Designing a minibinder against Gll0258

How can a small helical protein hold on to a surface that mixes oily side chains, charges and exposed backbone? It has to cover the oily parts while leaving polar groups a partner or access to water. Here a 77-residue minibinder faces that problem on the Gll0258 protein from Gloeobacter. Every structure and binding outcome below comes from computation, and none has been measured.

Target sequence: MEAPLQTTEPIDRQPDSITLPTLIESYVDTFNRHDLTALGKLFHPQATLVAPINVQVKGREAIVDYVAFKAKGMSIEVENIAVEADTVILGGRVRCPAFRVRAHWHFRIIQGSIARLHLRLVASMQELLPLKDAGYGE

Starting binder: DENDDLLQFIMILAGEEIDDDNEDEYADQLEDQIIEQNEDLFEDMDEEERRRRIRRFRRRFRRRFRRYLRLYRRRYR

The binder has three helices, with a loop after the first that also reaches the target. Each design makes a few swaps in the baseline, the best binder so far.

1. Would swapping Glu17 to Ala and Leu30 to Phe hurt the binder's grip on the target? Prediction: Yes, it would weaken binding. In the loop, Glu17 rests against the target's Val55, whereas alanine finds no lasting partner. In helix 2, Phe30 meets the target's Ile53 just as leucine does. Contacts with target Leu119 and Met125 also disappear. The shorter loop residue or the bulkier ring could be responsible, and neither is kept.

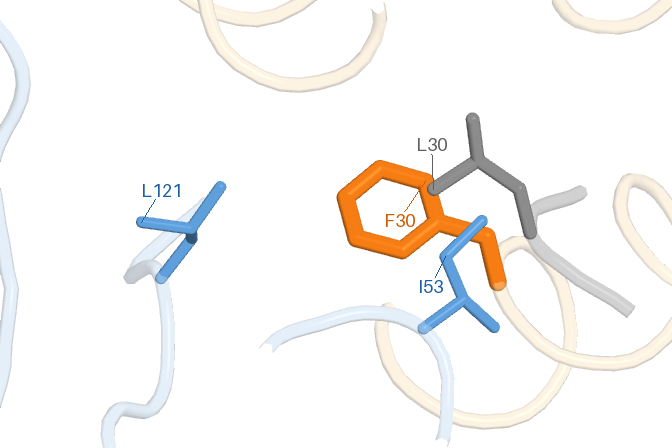
Leu30 to Phe beside target Ile53 and Leu121, with the old side chain gray, the new one orange and target residues blue. Only one of the repeated predictions is pictured each time, with dashes for its possible hydrogen bonds; a bond that most other predictions lack is treated as absent in the text.

2. Does changing Phe9 to Ala and Ile12 to Ala undermine what the baseline does well? Prediction: No, it builds on it. Both sit in helix 1. Phe9 reaches target Met74, Val94, Phe99, Val101, Leu119 and Leu121, but Ala9 keeps only Phe99 and Val101. Ala12 retains Phe99 while giving up Lys70 and Met74. Meanwhile, binder Leu13 picks up target Met74, and binder Asp5 packs against target Arg100. Smaller side chains may let the helix settle more comfortably. This design becomes the baseline.

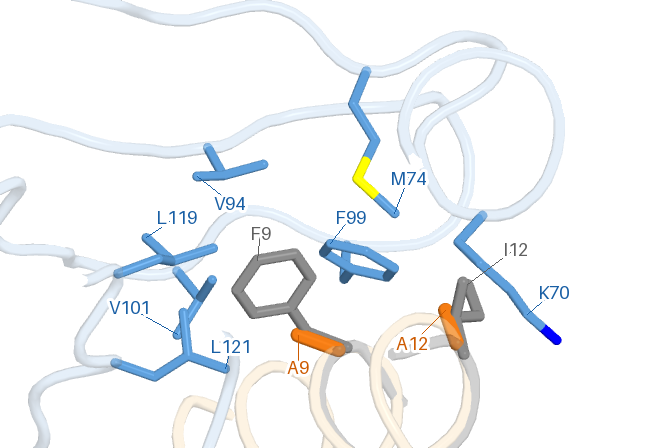
Phe9 to Ala and Ile12 to Ala, with target Lys70, Met74, Phe99, Val101 and Leu121.

3. What is the expected affinity change for Glu2 to Asp with Ile10 to Val? Prediction: None to speak of. Both swaps shorten helix 1 side chains. Asp2 stops packing against the target's Glu127 but remains near its like charge. Val10 loses target Pro52 and only grazes Leu121. These small losses seem tolerable, and the baseline stays.

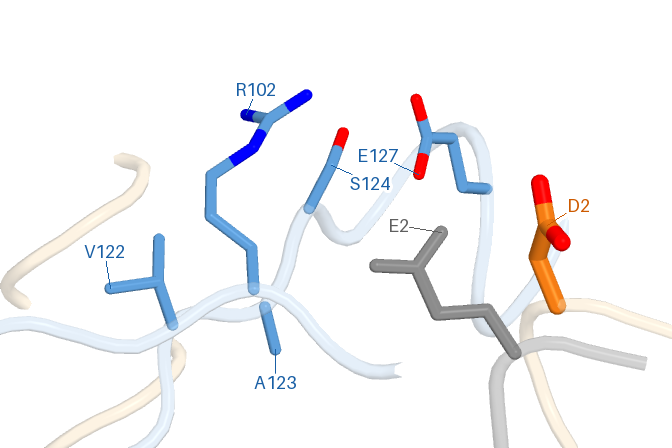
Glu2 to Asp near target Arg102, Ser124 and Glu127.

4. Would Asn3 to Ile and Leu6 to Phe loosen the binder's hold? Prediction: No, they would improve it. In helix 1, Ile3 keeps the contact with target Leu128, now with an oily side chain, and adds a backbone hydrogen bond to Glu127. Phe6 retains target Val101 and Leu121 and extends to Val122 and Ala123. Binder Glu2 also gains hydrogen bonds to target Ser124 and Glu127. Better coverage of this nonpolar patch plausibly explains the pair's gain, and both swaps join the baseline.

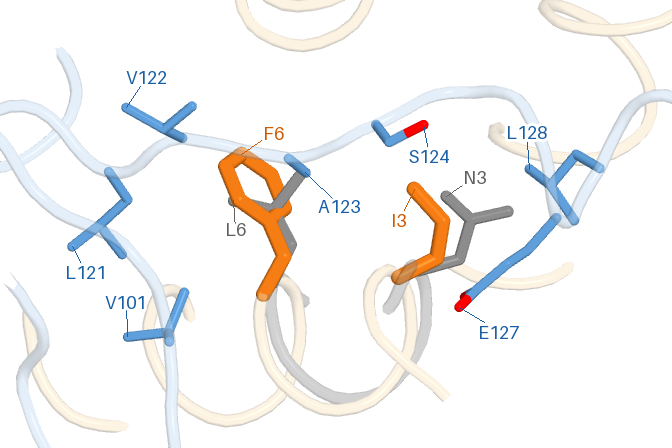
Leu6 to Phe and Asn3 to Ile, with target Val101, Leu121, Val122, Ala123 and Leu128.

5. Do Asp5 to Asn, Glu16 to Asp and Arg53 to Phe undercut the baseline? Prediction: No, the design keeps pace. Asn5 adds a hydrogen bond to the backbone of target Arg100, and Asp16 preserves the loop's salt bridge to target Lys70. In helix 3, Phe53 trades a hydrogen bond to the target's Pro130 backbone for packing across Met125, Leu128, Leu129 and Pro130. Binder Ile3 loses its contacts, perhaps offsetting the gains. None of the swaps is kept.

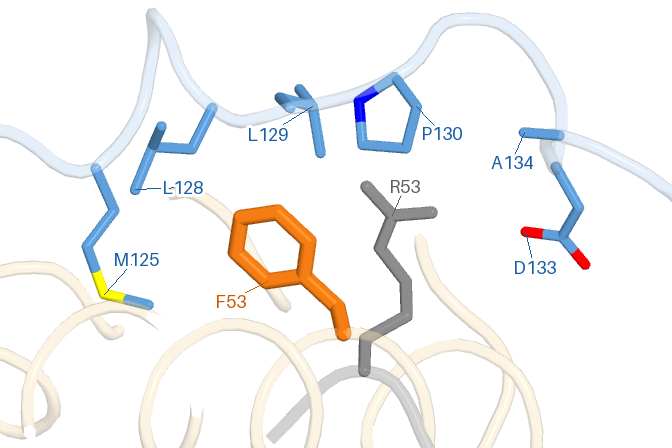
Arg53 to Phe beside target Met125, Leu128, Leu129 and Pro130.

6. How should affinity respond to Gln8 to Phe, Ala14 to Ser and Arg53 to Asn? Prediction: A decrease. Phe8, in helix 1, adds target Ala98 to its Phe99 contact, and Ser14, in the loop, makes a backbone hydrogen bond to target Lys70. Asn53 leaves target Leu129 and Pro130 for Leu131. Binder Ile10 and Leu13 also slip off target Pro52 and Tyr66, respectively. That disturbed packing may outweigh the additions, so the baseline stands.

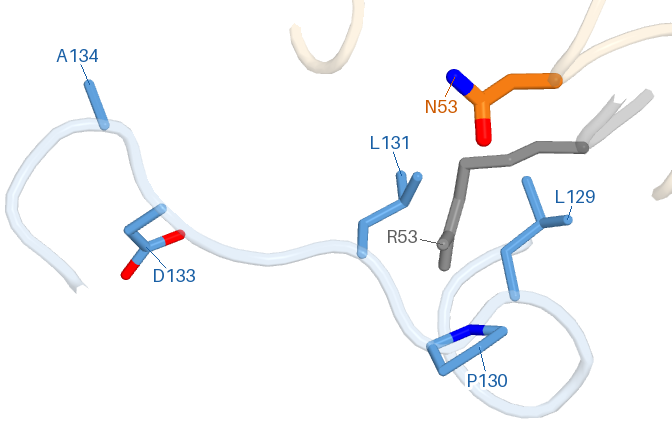
Arg53 to Asn near target Leu129, Pro130 and Leu131.

7. Would Glu2 to Asp with Arg53 to Phe cost the binder any grip? Prediction: No, binding should hold steady. Asp2 maintains the salt bridge that Glu2 makes in this baseline with target Arg102, along with the hydrogen bonds to Ser124 and Glu127. Phe53 lies against target Met125 and Leu129 but gives up the bond to Pro130. The exchange looks even, and the baseline is unchanged.

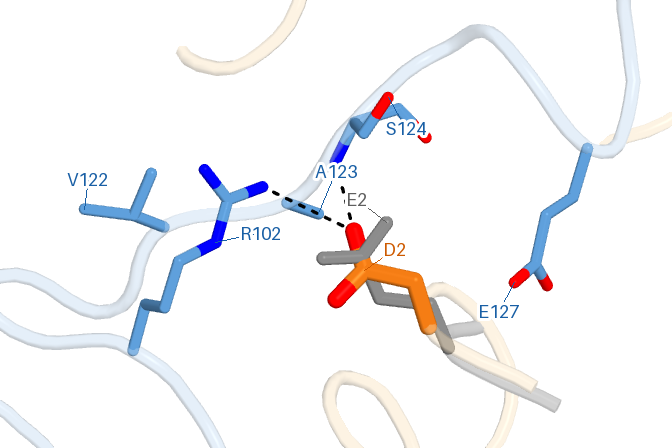
Glu2 to Asp among target Arg102, Ala123, Ser124 and Glu127.

8. Do Gln8 to Lys, Gln29 to Met and Arg53 to Phe erode the baseline's strengths? Prediction: No, the design stays level. Lys8 leans on target Phe99 as glutamine does. In helix 2, Met29 loses glutamine's hydrogen bond to target Asn54 and merely brushes the target's Ile53, suggesting that this bond is dispensable. Phe53 covers target Met125, Leu129 and Leu131. Nothing is carried forward.

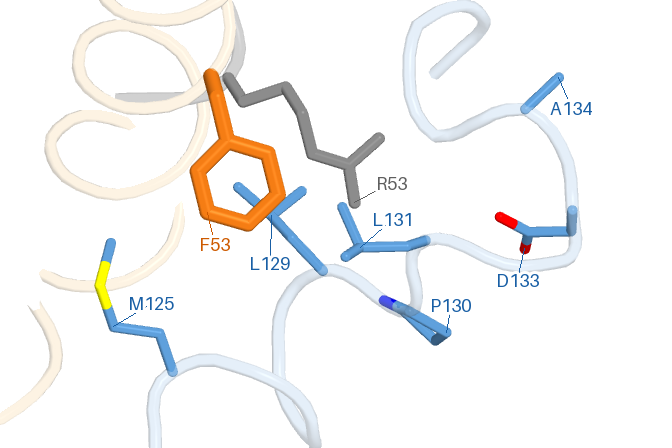
Arg53 to Phe with target Met125, Leu129 and Leu131.

9. What affinity change is expected from Glu2 to Trp, Ala14 to Phe and Tyr26 to Phe? Prediction: A large decrease. Trp2 reaches target Leu128 but cannot form the salt bridge with Arg102. Phe14 presses on target Pro52, Ile53 and Val55, where alanine makes only glancing contact. In helix 2, Phe26 lacks the hydroxyl that bonds to the backbone of target Pro52 and Ile53. Binder Leu13 also loses its backbone bond to target Tyr66. The added bulk may displace helix 1, though no single swap can be blamed. The baseline remains.

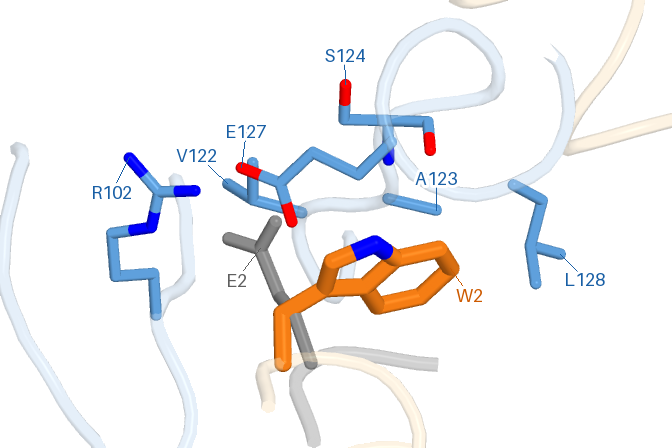
Glu2 to Trp near target Arg102, Ser124, Glu127 and Leu128.

10. Would Phe6 to Asp, Glu49 to Arg and Arg56 to Asp impair the binder's hold? Prediction: Yes, they would weaken binding greatly. No reliable bound arrangement emerges, so only the old contacts can guide us. Phe6 covers target Val101, Leu121, Val122 and Ala123, where a charge would be costly to bury. In helix 3, Arg56 rests on target Leu129, while Glu49 has no regular target partner. Asp6 is a likely cause, but the two charge reversals could contribute. All three swaps are dropped.

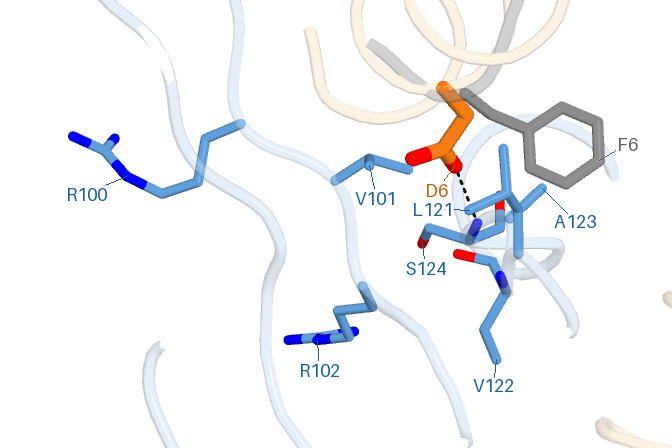
Phe6 to Asp with target Val101, Leu121, Val122 and Ala123.

11. Do Glu16 to Asp, Tyr26 to Val and Arg60 to Leu undermine the baseline? Prediction: No, they build on it. Asp16 keeps the salt bridge to target Lys70. Val26 gives up tyrosine's hydrogen bonds but still touches the target's Ile53, which binder Ile10 and Ala14 now contact too. In helix 3, Leu60 loses arginine's bond to the backbone of target Leu128 yet still packs against that residue. Closer nonpolar packing may more than repay the lost bonds. The three swaps enter the baseline together.

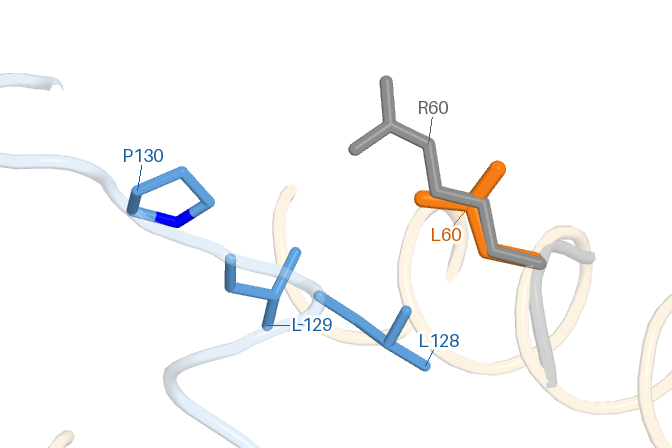
Arg60 to Leu beside target Leu128, Leu129 and Pro130.

12. On this baseline, what should Glu2 to Asp and Arg53 to Phe do to affinity? Prediction: Very little. Asp2 keeps only the hydrogen bond to target Ser124, losing the Arg102 salt bridge. Phe53 replaces arginine's bond to the target's Leu131 backbone with packing on Met125, Leu128, Leu129, Leu131 and Lys132. Binder Leu60 loses target Leu128, so the ring may partly be taking over existing work. The baseline stays.

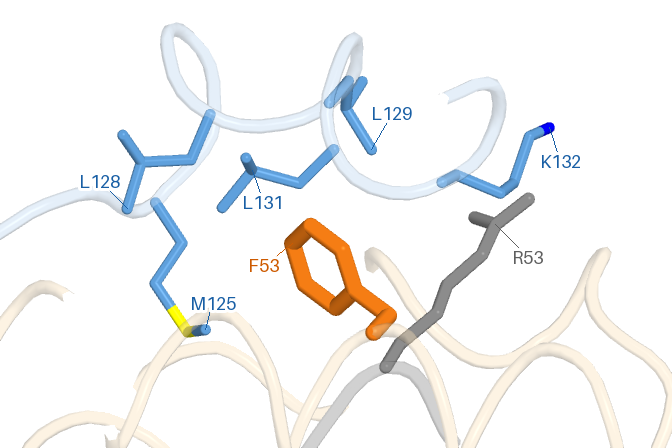
Arg53 to Phe against target Met125, Leu128, Leu129, Leu131 and Lys132.

13. Would Glu2 to Asp, Gln8 to Lys and Glu17 to Lys hurt the grip? Prediction: No, binding should be much the same. Asp2 holds the salt bridge to target Arg102, and Lys8 adds a hydrogen bond to the backbone of target Ala98. Lys17 rests on target Val55 as glutamate does, hinting that reach matters more than charge there. These swaps are not adopted.

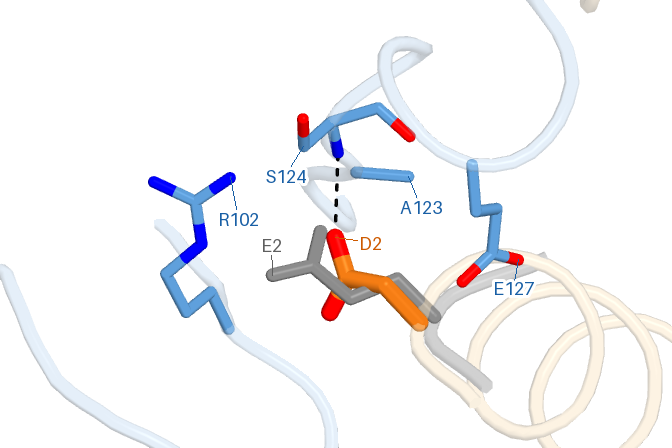
Glu2 to Asp with target Arg102, Ala123, Ser124 and Glu127.

14. Does pairing Asp5 to Asn with Arg53 to Phe set the baseline back? Prediction: No, it keeps pace. Asn5 preserves the packing on target Phe99, Arg100 and Val101 and bonds to the Arg100 backbone. Phe53 again spreads over the target's nonpolar loop, while binder Leu60 leaves target Leu128. Gains and losses apparently cancel, leaving the baseline in place.

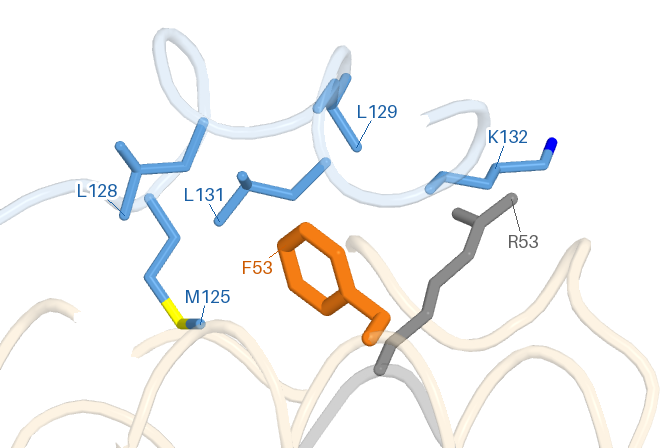
Arg53 to Phe near target Met125, Leu128, Leu129 and Leu131.

15. What affinity change is expected for Gln8 to Lys with Arg53 to Phe? Prediction: None of note. Lys8 stays on target Phe99 and bonds to the Ala98 backbone. Phe53 gains broad packing at the expense of the hydrogen bond to target Leu131. Both positions may be too peripheral for such exchanges to matter, and the baseline holds.

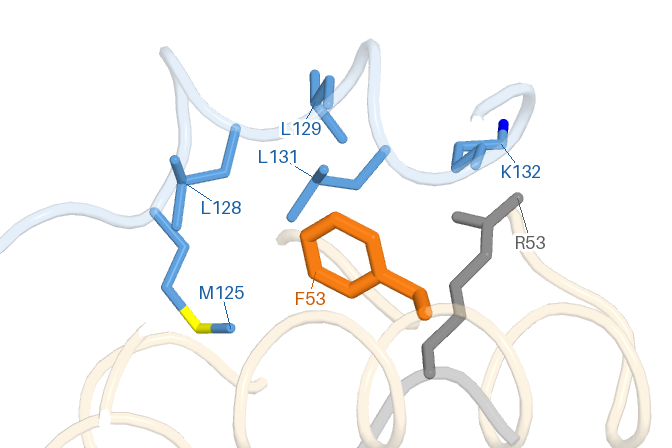
Arg53 to Phe alongside target Met125, Leu129, Leu131 and Lys132.

16. Would combining Glu2 to Asp, Gln8 to Lys and Arg53 to Phe loosen the hold? Prediction: No, binding should hold steady. Asp2 keeps its links to target Arg102 and Ser124 but loses its bond to Glu127, whose like charge is close by. Lys8 touches only target Phe99, and Phe53 moves from target Leu131 to Met125 and Leu129. These shifts seem to balance, and the baseline is retained.

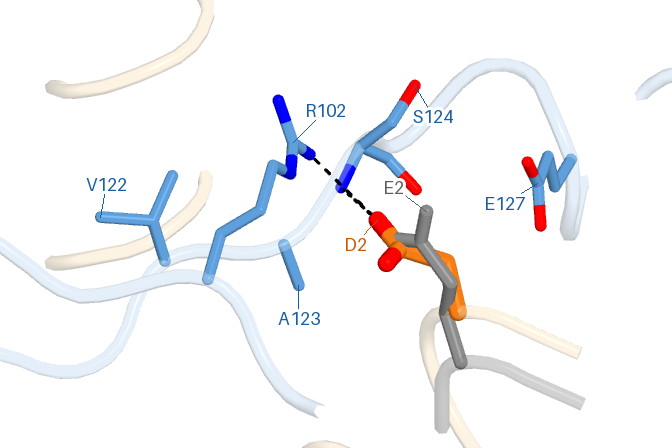
Glu2 to Asp beside target Arg102, Ser124 and Glu127.

The best overall is design 11, which is predicted to bind far better than the starting binder, with a confidently modelled interface. It carries Asn3 to Ile, Leu6 to Phe, Phe9 to Ala, Ile12 to Ala, Glu16 to Asp, Tyr26 to Val and Arg60 to Leu.

Final binder: DEIDDFLQAIMALAGDEIDDDNEDEVADQLEDQIIEQNEDLFEDMDEEERRRRIRRFRRLFRRRFRRYLRLYRRRYR

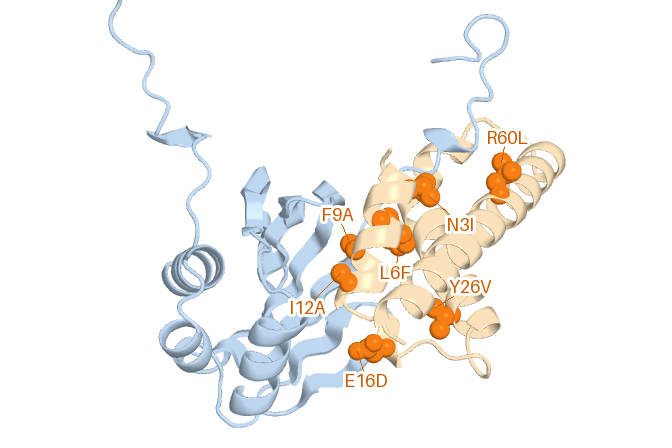
The whole final complex, with the target pale blue, the binder pale orange and side chains that differ from the start as orange spheres.

So what does this target want? The predictions favor nonpolar side chains sized to their sites, though each preference comes from swaps made in groups. On helix 1, that means alanines at 9 and 12 against target Phe99, phenylalanine at 6 over target Leu121 to Ala123, and isoleucine at 3 against target Leu128. Valine at 26 suits the target's Ile53, and leucine at 60 suits its Leu128.

Around these, the favored design keeps acids at 2 and 16, facing target Arg102 and Lys70, and a long side chain at 17. It also relies on binder residues that are never varied: Leu13 packs among target Pro52, Tyr66 and Met74, Gln37 and Asn38 bond to the target's backbone, and Leu41, Phe42 and Phe57 surround target Met125.

The predictions argue against a charge at 6 and against adding bulky rings at both 2 and 14. They offer no clear reward for phenylalanine at 53, however much surface it covers.